Scientist: This site mixes greasy side chains with charged ones and exposed backbone, so a binder has to cover the nonpolar parts without leaving polar groups stripped of water and short of partners. The target is a riboflavin biosynthesis reductase from Halalkalibacterium halodurans, and the design is a 72-residue minibinder.

The target sequence is MLFPYKSAQRKIAMGLISFMPKEKEIKKLQKTIDLYEKETEWELFLWKVEDDYVAVIGVCHLANGDAELHHLGVNPSFRQEGLGKRLIEEVKRRLEGRLLPTKETRAFFDVCQDD

The starting binder is MSESYDEIMEKFWMLLYKIIQGNPDESVYDELFEILDEASNNPELKKQVLEFLKYFLDEEEFAILLRRRRRQ

The predicted pose of the binder on its target:
Amino acid sequence: MLFPYKSAQRKIAMGLISFMPKEKEIKKLQKTIDLYEKETEWELFLWKVEDDYVAVIGVCHLANGDAELHHLGVNPSFRQEGLGKRLIEEVKRRLEGRLLPTKETRAFFDVCQDD
Amino acid sequence: MSESYDEIMEKFWMLLYKIIQGNPDESVYDELFEILDEASNNPELKKQVLEFLKYFLDEEEFAILLRRRRRQ
């Protein structure tokens, strides 16, 4: 189930983002999470299964109502259950506009759209 | 080189994540020590693992990790 990020979950969210290939450095993770805490256009969600947060999805809202998909991190133990696709679909359902890929998420985004 | 850098870092992060969530079973700390032992053969890997441990574990969790290694 998808929940909005709160600062109490900072370490958990940083950990989930770190499953992305280019988010492995502590200083970069800190800058990324600060962006989601500081800027209103940047919105981060966590996916909870029972008592555990197992995935994270981050978007940047655009003025026209679309949003860009900037981050998608899934705990490897849950990757084979199609959870990334479910996160994308759930965020799409909550948007007035479209969810658009970015350079970092395009390959994964395109795989999820073909089905 | 027993495992690739990427494989070790993914396994390490899954274990660290269990601690951060507050759900570590008894084997998590033992497995973390195995990774630290493997990382001792690779200075770049060791540096990365220690940096993550220092940032993500608080003093209490780090103390638990150190006490657990005596149980082998």
């Amino acid at each position: 189930m998808l929940f909005p990020y709160k600062s109490a979950q900072r370490k958990i969210a940083m950990g989930l983002i770190s499953f992305m290939p280019k988010e492995k450095e502590i200083k970069k993770l800190q800058k990324t999470i600060d962006l989601y805490e500081k800027e209103t256009e940047w919105e981060l969600f966590l996916w909870k299964v029972e008592d555990d947060y197992v995935a994270v999805i981050g978007v940047c809202h655009l003025a026209n109502g679309d949003a860009e998909l900037h981050h998608l991190g899934v705990n490897p133990s849950f990757r084979q259950e199609g959870l990334g696709k479910r996160l994308i679909e759930e965020v799409k359902r909550r948007l007035e506009g479209r969810l658009l890929p970015t350079k970092e998420t395009r390959a994964f985004f395109d795989v999820c759209q073909d089905d | 080189m027993s495992e690739s850098y990427d494989e070790i870092m993914e396994k390490f992060w899954m274990l660290l994540y269990k601690i951060i969530q507050g759900n570590p079973d008894e084997s998590v700390y033992d497995e973390l020590f195995e990774i630290l032992d493997e990382a001792s053969n690779n200075p770049e890997l060791k540096k990365q693992v220690l940096e993550f441990l220092k940032y993500f574990l608080d003093e209490e969790e780090f103390a638990i990790l150190l006490r657990r290694r005596r149980r082998q």

Colleague: All the structures and binding effects here are computed predictions, not laboratory measurements. Every mutation is in the binder, and each variant is compared with the best design so far, the baseline.

Scientist: Does Y17→V/Q21→L strengthen binding to the target?

Colleague: No, predicted binding gets weaker, so the starting design remains the baseline. Both mutations put aliphatic side chains in helix 1 in place of ones that can form hydrogen bonds. Neither design can be placed reliably on the target, so there are no contacts to explain the loss.

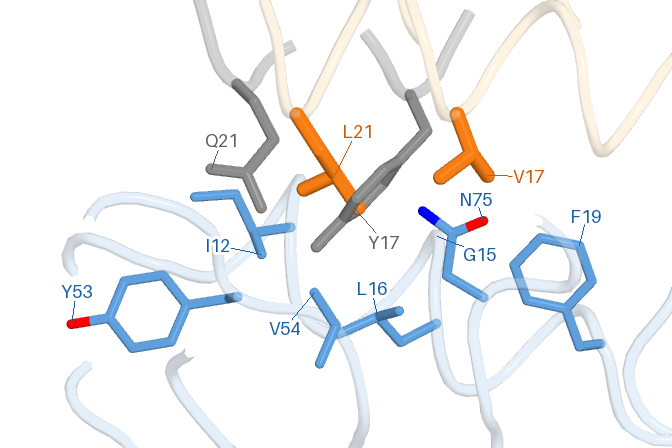
Y17→V/Q21→L, with old side chains in gray, new ones in orange, and target residues including I12, F19 and Y53 in blue. Each close-up shows one of several predicted models, with close polar atoms joined by dashes; the text goes by what most predictions agree on, which may be fewer bonds.

Scientist: Is binding preserved in the M14→V/Y17→N variant?

Colleague: Preserved and greatly improved in the prediction, making this the baseline. The binder now takes a definite position, with helix 1 against the target. Its V14 rests on target F19 and P76, while its N17 touches target G15 and F19 and hydrogen-bonds to the G15 backbone. Glycine leaves its backbone accessible, which may suit a short amide, but neither mutation can be credited alone.

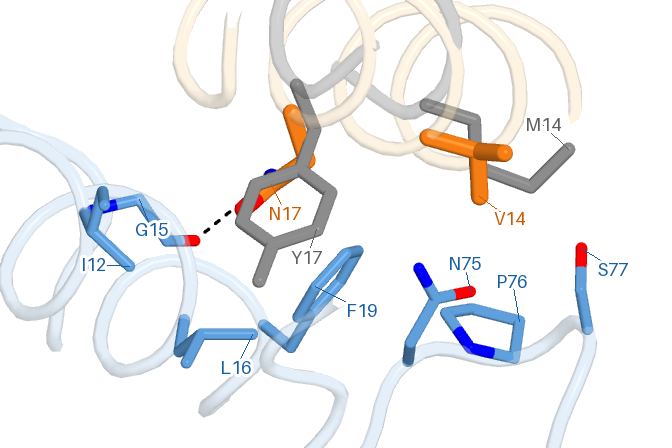
M14→V/Y17→N with target residues including G15, F19 and P76.

Scientist: Does the F56→L variant bind more tightly than the baseline?

Colleague: No, it is predicted to bind less tightly, and F56 stays. This helix 3 ring lies against target K11 and M14, whereas leucine keeps only the M14 packing. A backbone hydrogen bond to target K11 passes from binder Y55 to L56, and binder E61 gains a salt bridge to that lysine. Apparently these don't make up for the ring.

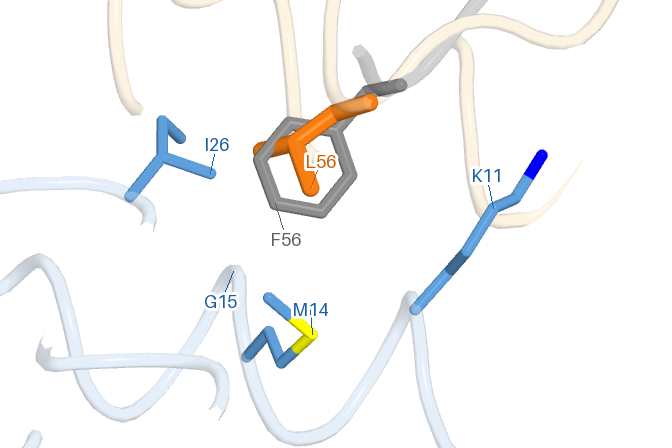
F56→L with target K11, M14, G15 and I26.

Scientist: How does W13→L fare against the baseline?

Colleague: It fares far better in the model and is carried forward. In helix 1, tryptophan touches target F19 and K24; leucine keeps both and adds target S18. The smaller side chain probably fits more snugly while still offering a nonpolar surface.

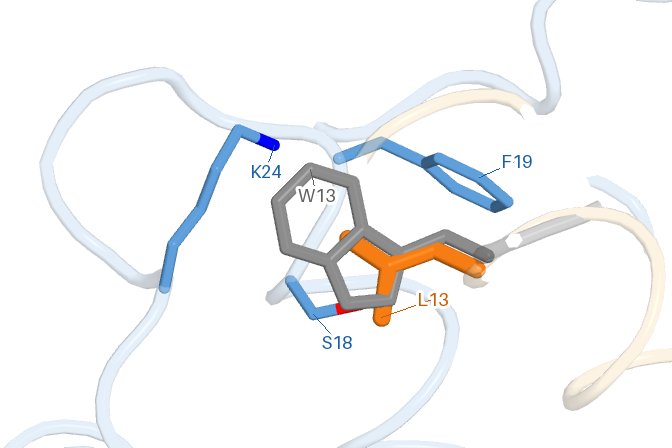
W13→L with target S18, F19 and K24.

Scientist: Does N23→K strengthen binding?

Colleague: No, predicted binding stays about the same, so the baseline keeps N23. That loop residue has no stable contact, while lysine reaches target D51 and D52, hydrogen-bonding to the backbone of the first and forming a salt bridge with the second. The cost of shedding water and ordering a flexible side chain may cancel the attraction.

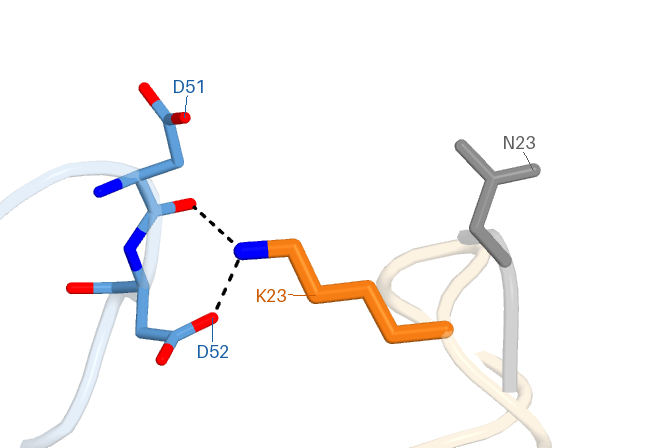
N23→K with target D51 and D52.

Scientist: Is binding preserved with F52→H/F56→L?

Colleague: No, the model has it reduced, and both helix 3 phenylalanines stay. Binder F52 spans target K24, E25, I26 and L29; histidine packs only against I26, though it hydrogen-bonds to the K24 backbone. Binder L56 again loses packing against target K11. New polar links from binder Y55, D58 and E61 seem a poor exchange for that coverage, though the histidine's own effect isn't isolated.

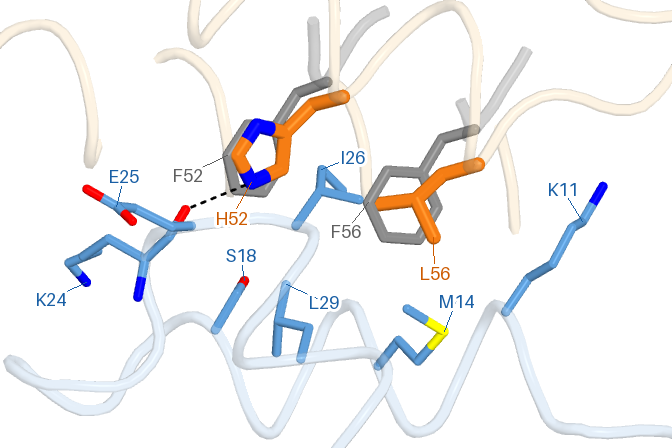
F52→H/F56→L with target residues including K11, M14, K24 and I26.

Scientist: Does the Q21→K/F56→W variant bind more tightly?

Colleague: No, far less tightly by prediction, so it is set aside. In helix 1, Q21 touches target I12 and Y53 and hydrogen-bonds to the Y53 backbone; lysine trades all that for a salt bridge with target D52. Binder W56 touches more residues than phenylalanine does, but binder L13 loses target F19 and binder I20 loses target I12. The larger ring may shift helix 1, although either mutation could be responsible.

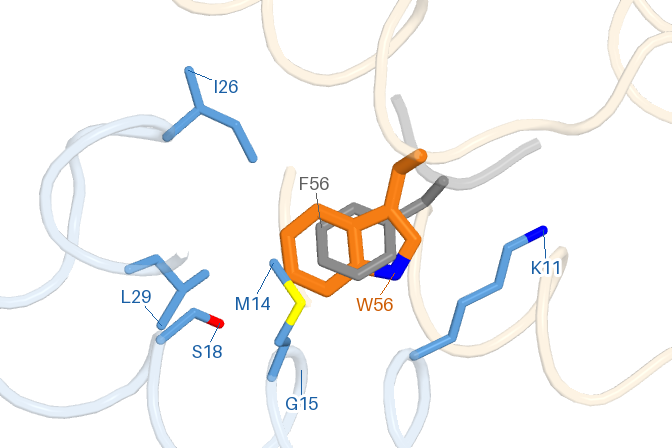
F56→W with target residues including K11, M14, I26 and L29.

Scientist: How does L13→D/Y55→L fare?

Colleague: Far worse in the prediction, leaving the baseline unchanged. Binder D13 forms a salt bridge with target K24, but loses target S18 and puts a charge against the target's F19 ring, which is probably costly. In helix 3, L55 keeps target M14 and I26 but lacks tyrosine's contact with Q30. Binder N17 also loses its hydrogen bond to target G15, so the disturbance extends beyond the mutated positions.

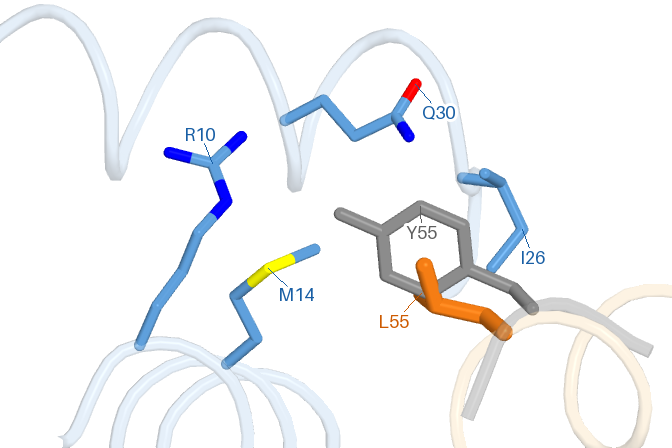
Y55→L with target R10, M14, I26 and Q30.

Scientist: Does L13→S/F56→Q strengthen binding?

Colleague: No, predicted binding gets much weaker, and neither is kept. Serine retains only target F19 from leucine's contacts. Glutamine hydrogen-bonds to target K11 but gives up the ring's packing on K11, M14 and I26, and binder N17 again loses its bond to the target backbone. Removing nonpolar surface from both contacting helices is the likely trouble.

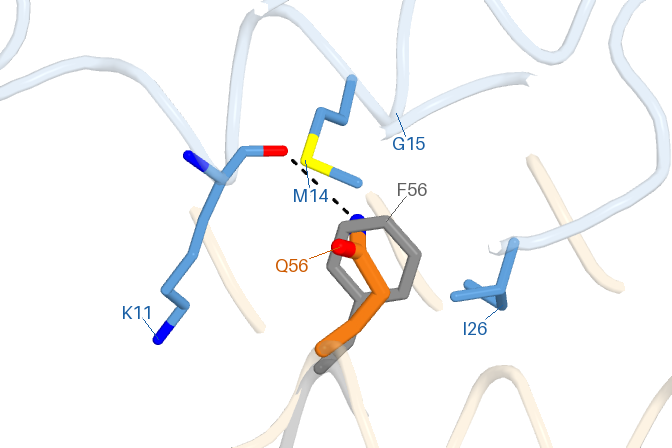
F56→Q with target K11, M14, G15 and I26.

Scientist: Is binding preserved in the N17→R variant?

Colleague: No, it is predicted to fall sharply, so N17 stays. Arginine keeps the contacts with target G15 and F19 and adds hydrogen bonds to target S18, but it brings a positive charge close to target K24. Binder E10, L13 and Q21 lose their packing on target P76, F19 and I12, respectively. Repulsion and bulk plausibly outweigh the extra bonds.

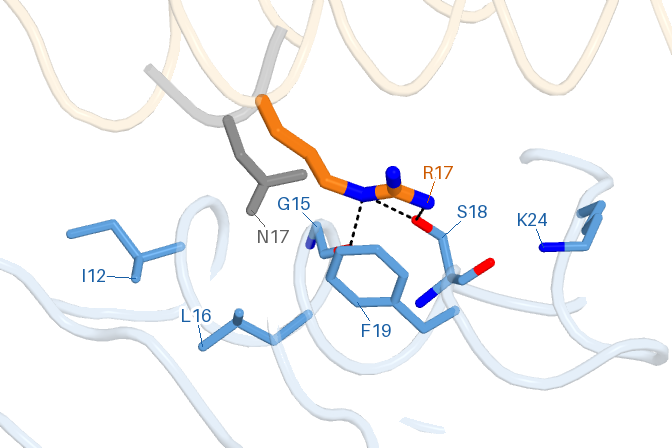
N17→R with target residues including G15, S18, F19 and K24.

Scientist: Does the M9→F/R67→A variant bind more tightly than the baseline?

Colleague: Yes, more tightly in the model, and both mutations join the baseline. In helix 1, M9 only grazes target K24, whereas phenylalanine settles against it, perhaps using the lysine's hydrocarbon stem as a nonpolar surface. Binder position 67, in helix 4, has no lasting contact either way. Binder F56 also gains target G15, while binder I20 loses target K11 and I12. The new ring is a tempting explanation, but its effect isn't separated from the alanine's.

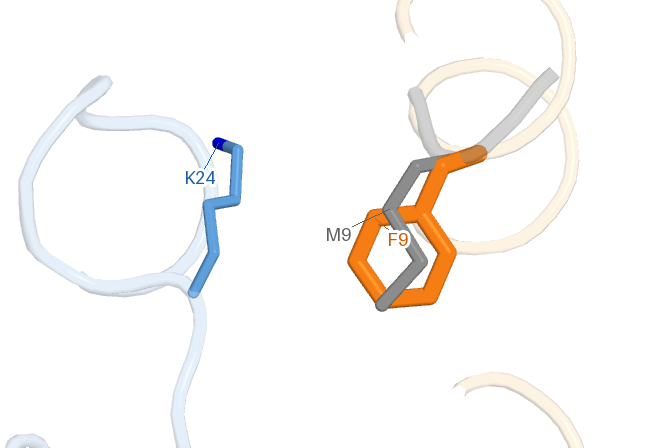
M9→F with target K24.

Scientist: How does the L50→M variant fare?

Colleague: About equally in the prediction, so L50 stays. Although this position is in helix 3, neither side chain engages the target steadily, which fits a neutral exchange of similar nonpolar residues.

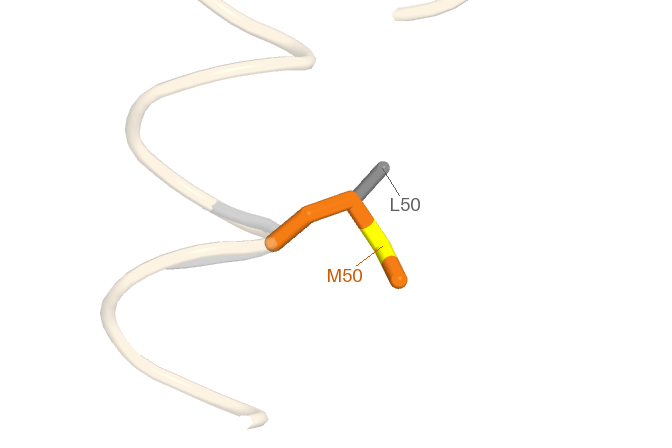
L50→M, with no target residue near enough to draw.

Scientist: Does F33→K/I64→R strengthen binding?

Colleague: No, computed binding is about the same, and the baseline holds. These positions, in helices 2 and 4, make no stable target contact before or after becoming charged. Binder I20 regains target K11 and I12 while binder F56 loses target G15, suggesting that this exchange of contacts matters little overall.

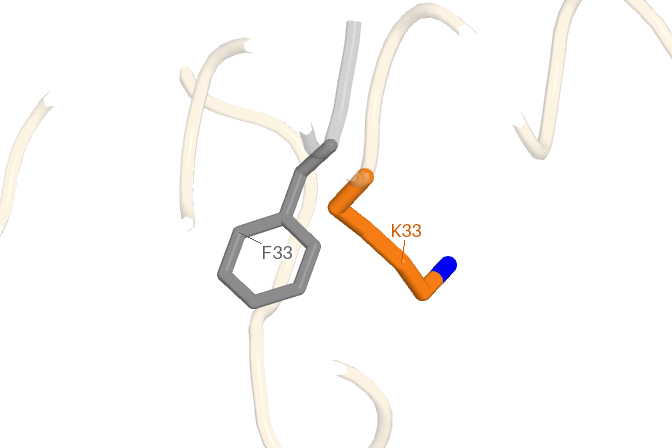
F33→K, with no target residue within drawing range.

Scientist: Is binding preserved with Y55→H/E61→V?

Colleague: No, modelled binding is reduced, so both are dropped. Histidine touches target M14, I26 and Q30 just as tyrosine does, and binder position 61, in helix 4, has no steady contact in either design. Binder I20 even regains target K11 and I12. The contacts don't explain this loss.

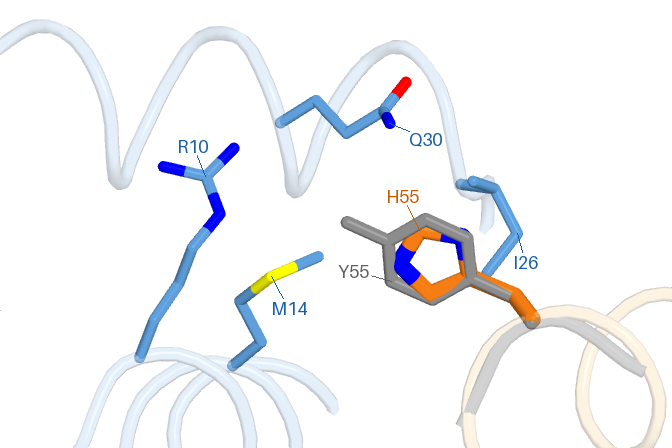
Y55→H with target R10, M14, I26 and Q30.

Scientist: Does the Q21→I variant bind more tightly?

Colleague: No, it is expected to bind less tightly, and Q21 stays. Isoleucine merely brushes target D51, D52 and Y53, losing glutamine's packing on I12 and Y53 and its hydrogen bond to the Y53 backbone. This target strand seems to suit a side chain with both reach and an amide tip.

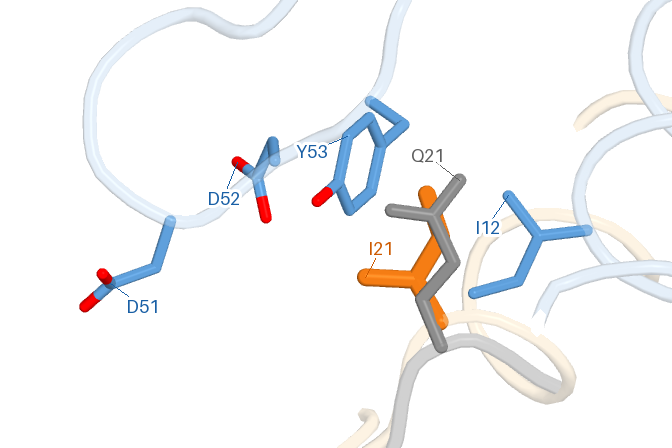
Q21→I with target I12, D51, D52 and Y53.

Scientist: Briefly, how does S2→N compare with the baseline?

Colleague: It fares about equally in the model and isn't adopted. One small polar residue replaces another in the loop at the start of the binder, and neither holds a contact with the target.

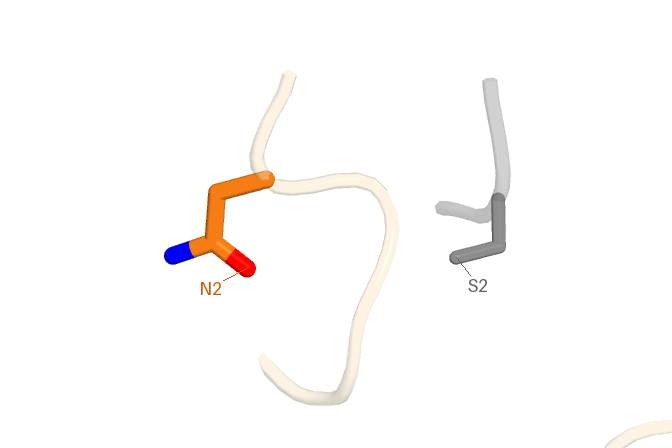
S2→N, with the old binder laid onto the new pose and no target residue close enough to draw.

Scientist: Does L13→P strengthen binding?

Colleague: No, predicted binding gets far weaker, so leucine remains. Proline keeps target F19 but loses S18 and K24. Binder N17 and Y55 lose packing too, and binder Q48 loses its hydrogen bond to the target's K24 backbone. Proline lacks the backbone NH that a helix relies on, so it may distort helix 1 as well as covering less surface.

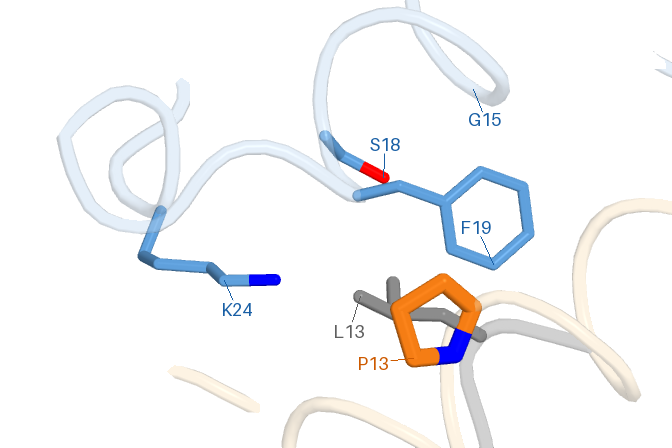
L13→P with target G15, S18, F19 and K24.

Scientist: Is binding preserved in the M1→S/N23→K variant?

Colleague: Yes, essentially preserved in the prediction, and the baseline is unchanged. The binder's first residue, in a loop, has no stable contact in either form. Its K23 again bonds to the backbone of target D51 and pairs with D52, with no more apparent benefit than it gives alone.

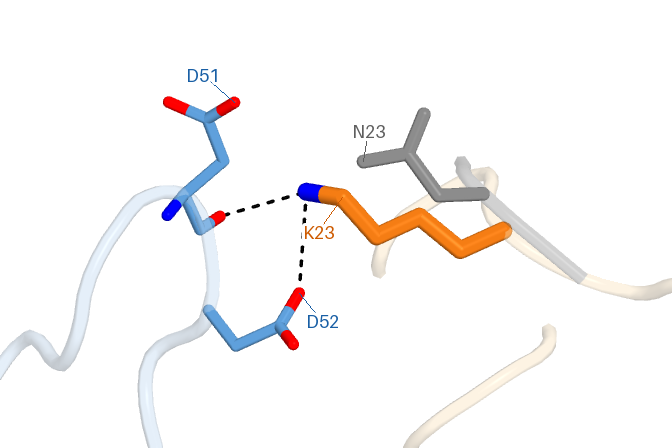
N23→K with target D51 and D52.

Scientist: Which design comes out best overall?

Colleague: The one carrying M9→F/W13→L/M14→V/Y17→N/R67→A. It is predicted to bind far better than the start, with a confidently modelled interface.

Its sequence is MSESYDEIFEKFLVLLNKIIQGNPDESVYDELFEILDEASNNPELKKQVLEFLKYFLDEEEFAILLARRRRQ

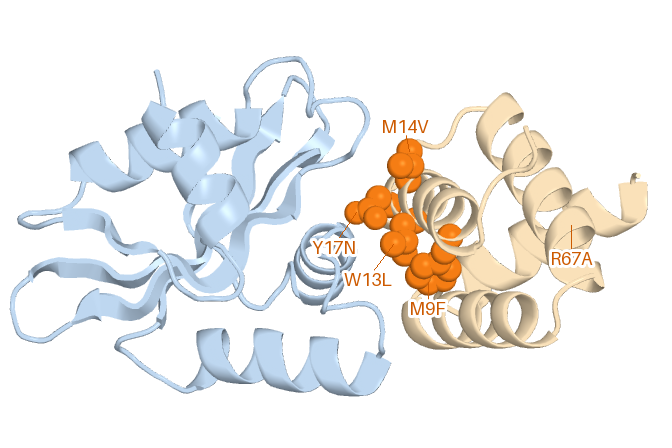
The whole final complex, with the target in pale blue, the binder in pale orange, and side chains that differ from the start as orange spheres.

Scientist: So what does this target want from a binder?

Colleague: The predictions favor two helices that combine well-fitted nonpolar side chains with amides reaching the target's backbone. On binder helix 1, that means a medium-sized aliphatic L13 against target S18, F19 and K24, a short, neutral N17 bonding to the backbone of target G15 and L16, and a longer Q21 reaching the backbone of target Y53. The favored design also sets V14 against target F19 and P76 and F9 against target K24, though neither is tested alone, while its E10 pairs with target R79.

On binder helix 3, the predictions favor keeping the aromatic rings: F52 against target K24, I26 and L29, Y55 against target M14, I26 and Q30, and F56 against target K11, M14, G15 and I26. The evidence is clearest for F56, where leucine alone is enough to weaken predicted binding.

They argue against proline or tryptophan at binder position 13, arginine at 17 and isoleucine at 21. Variants with paired mutations also caution against polar replacements at 13, 52 and 56. A salt bridge from the loop at position 23 brings no clear predicted gain, and extra hydrogen bonds or charge pairs are not favored when they come at the expense of close packing.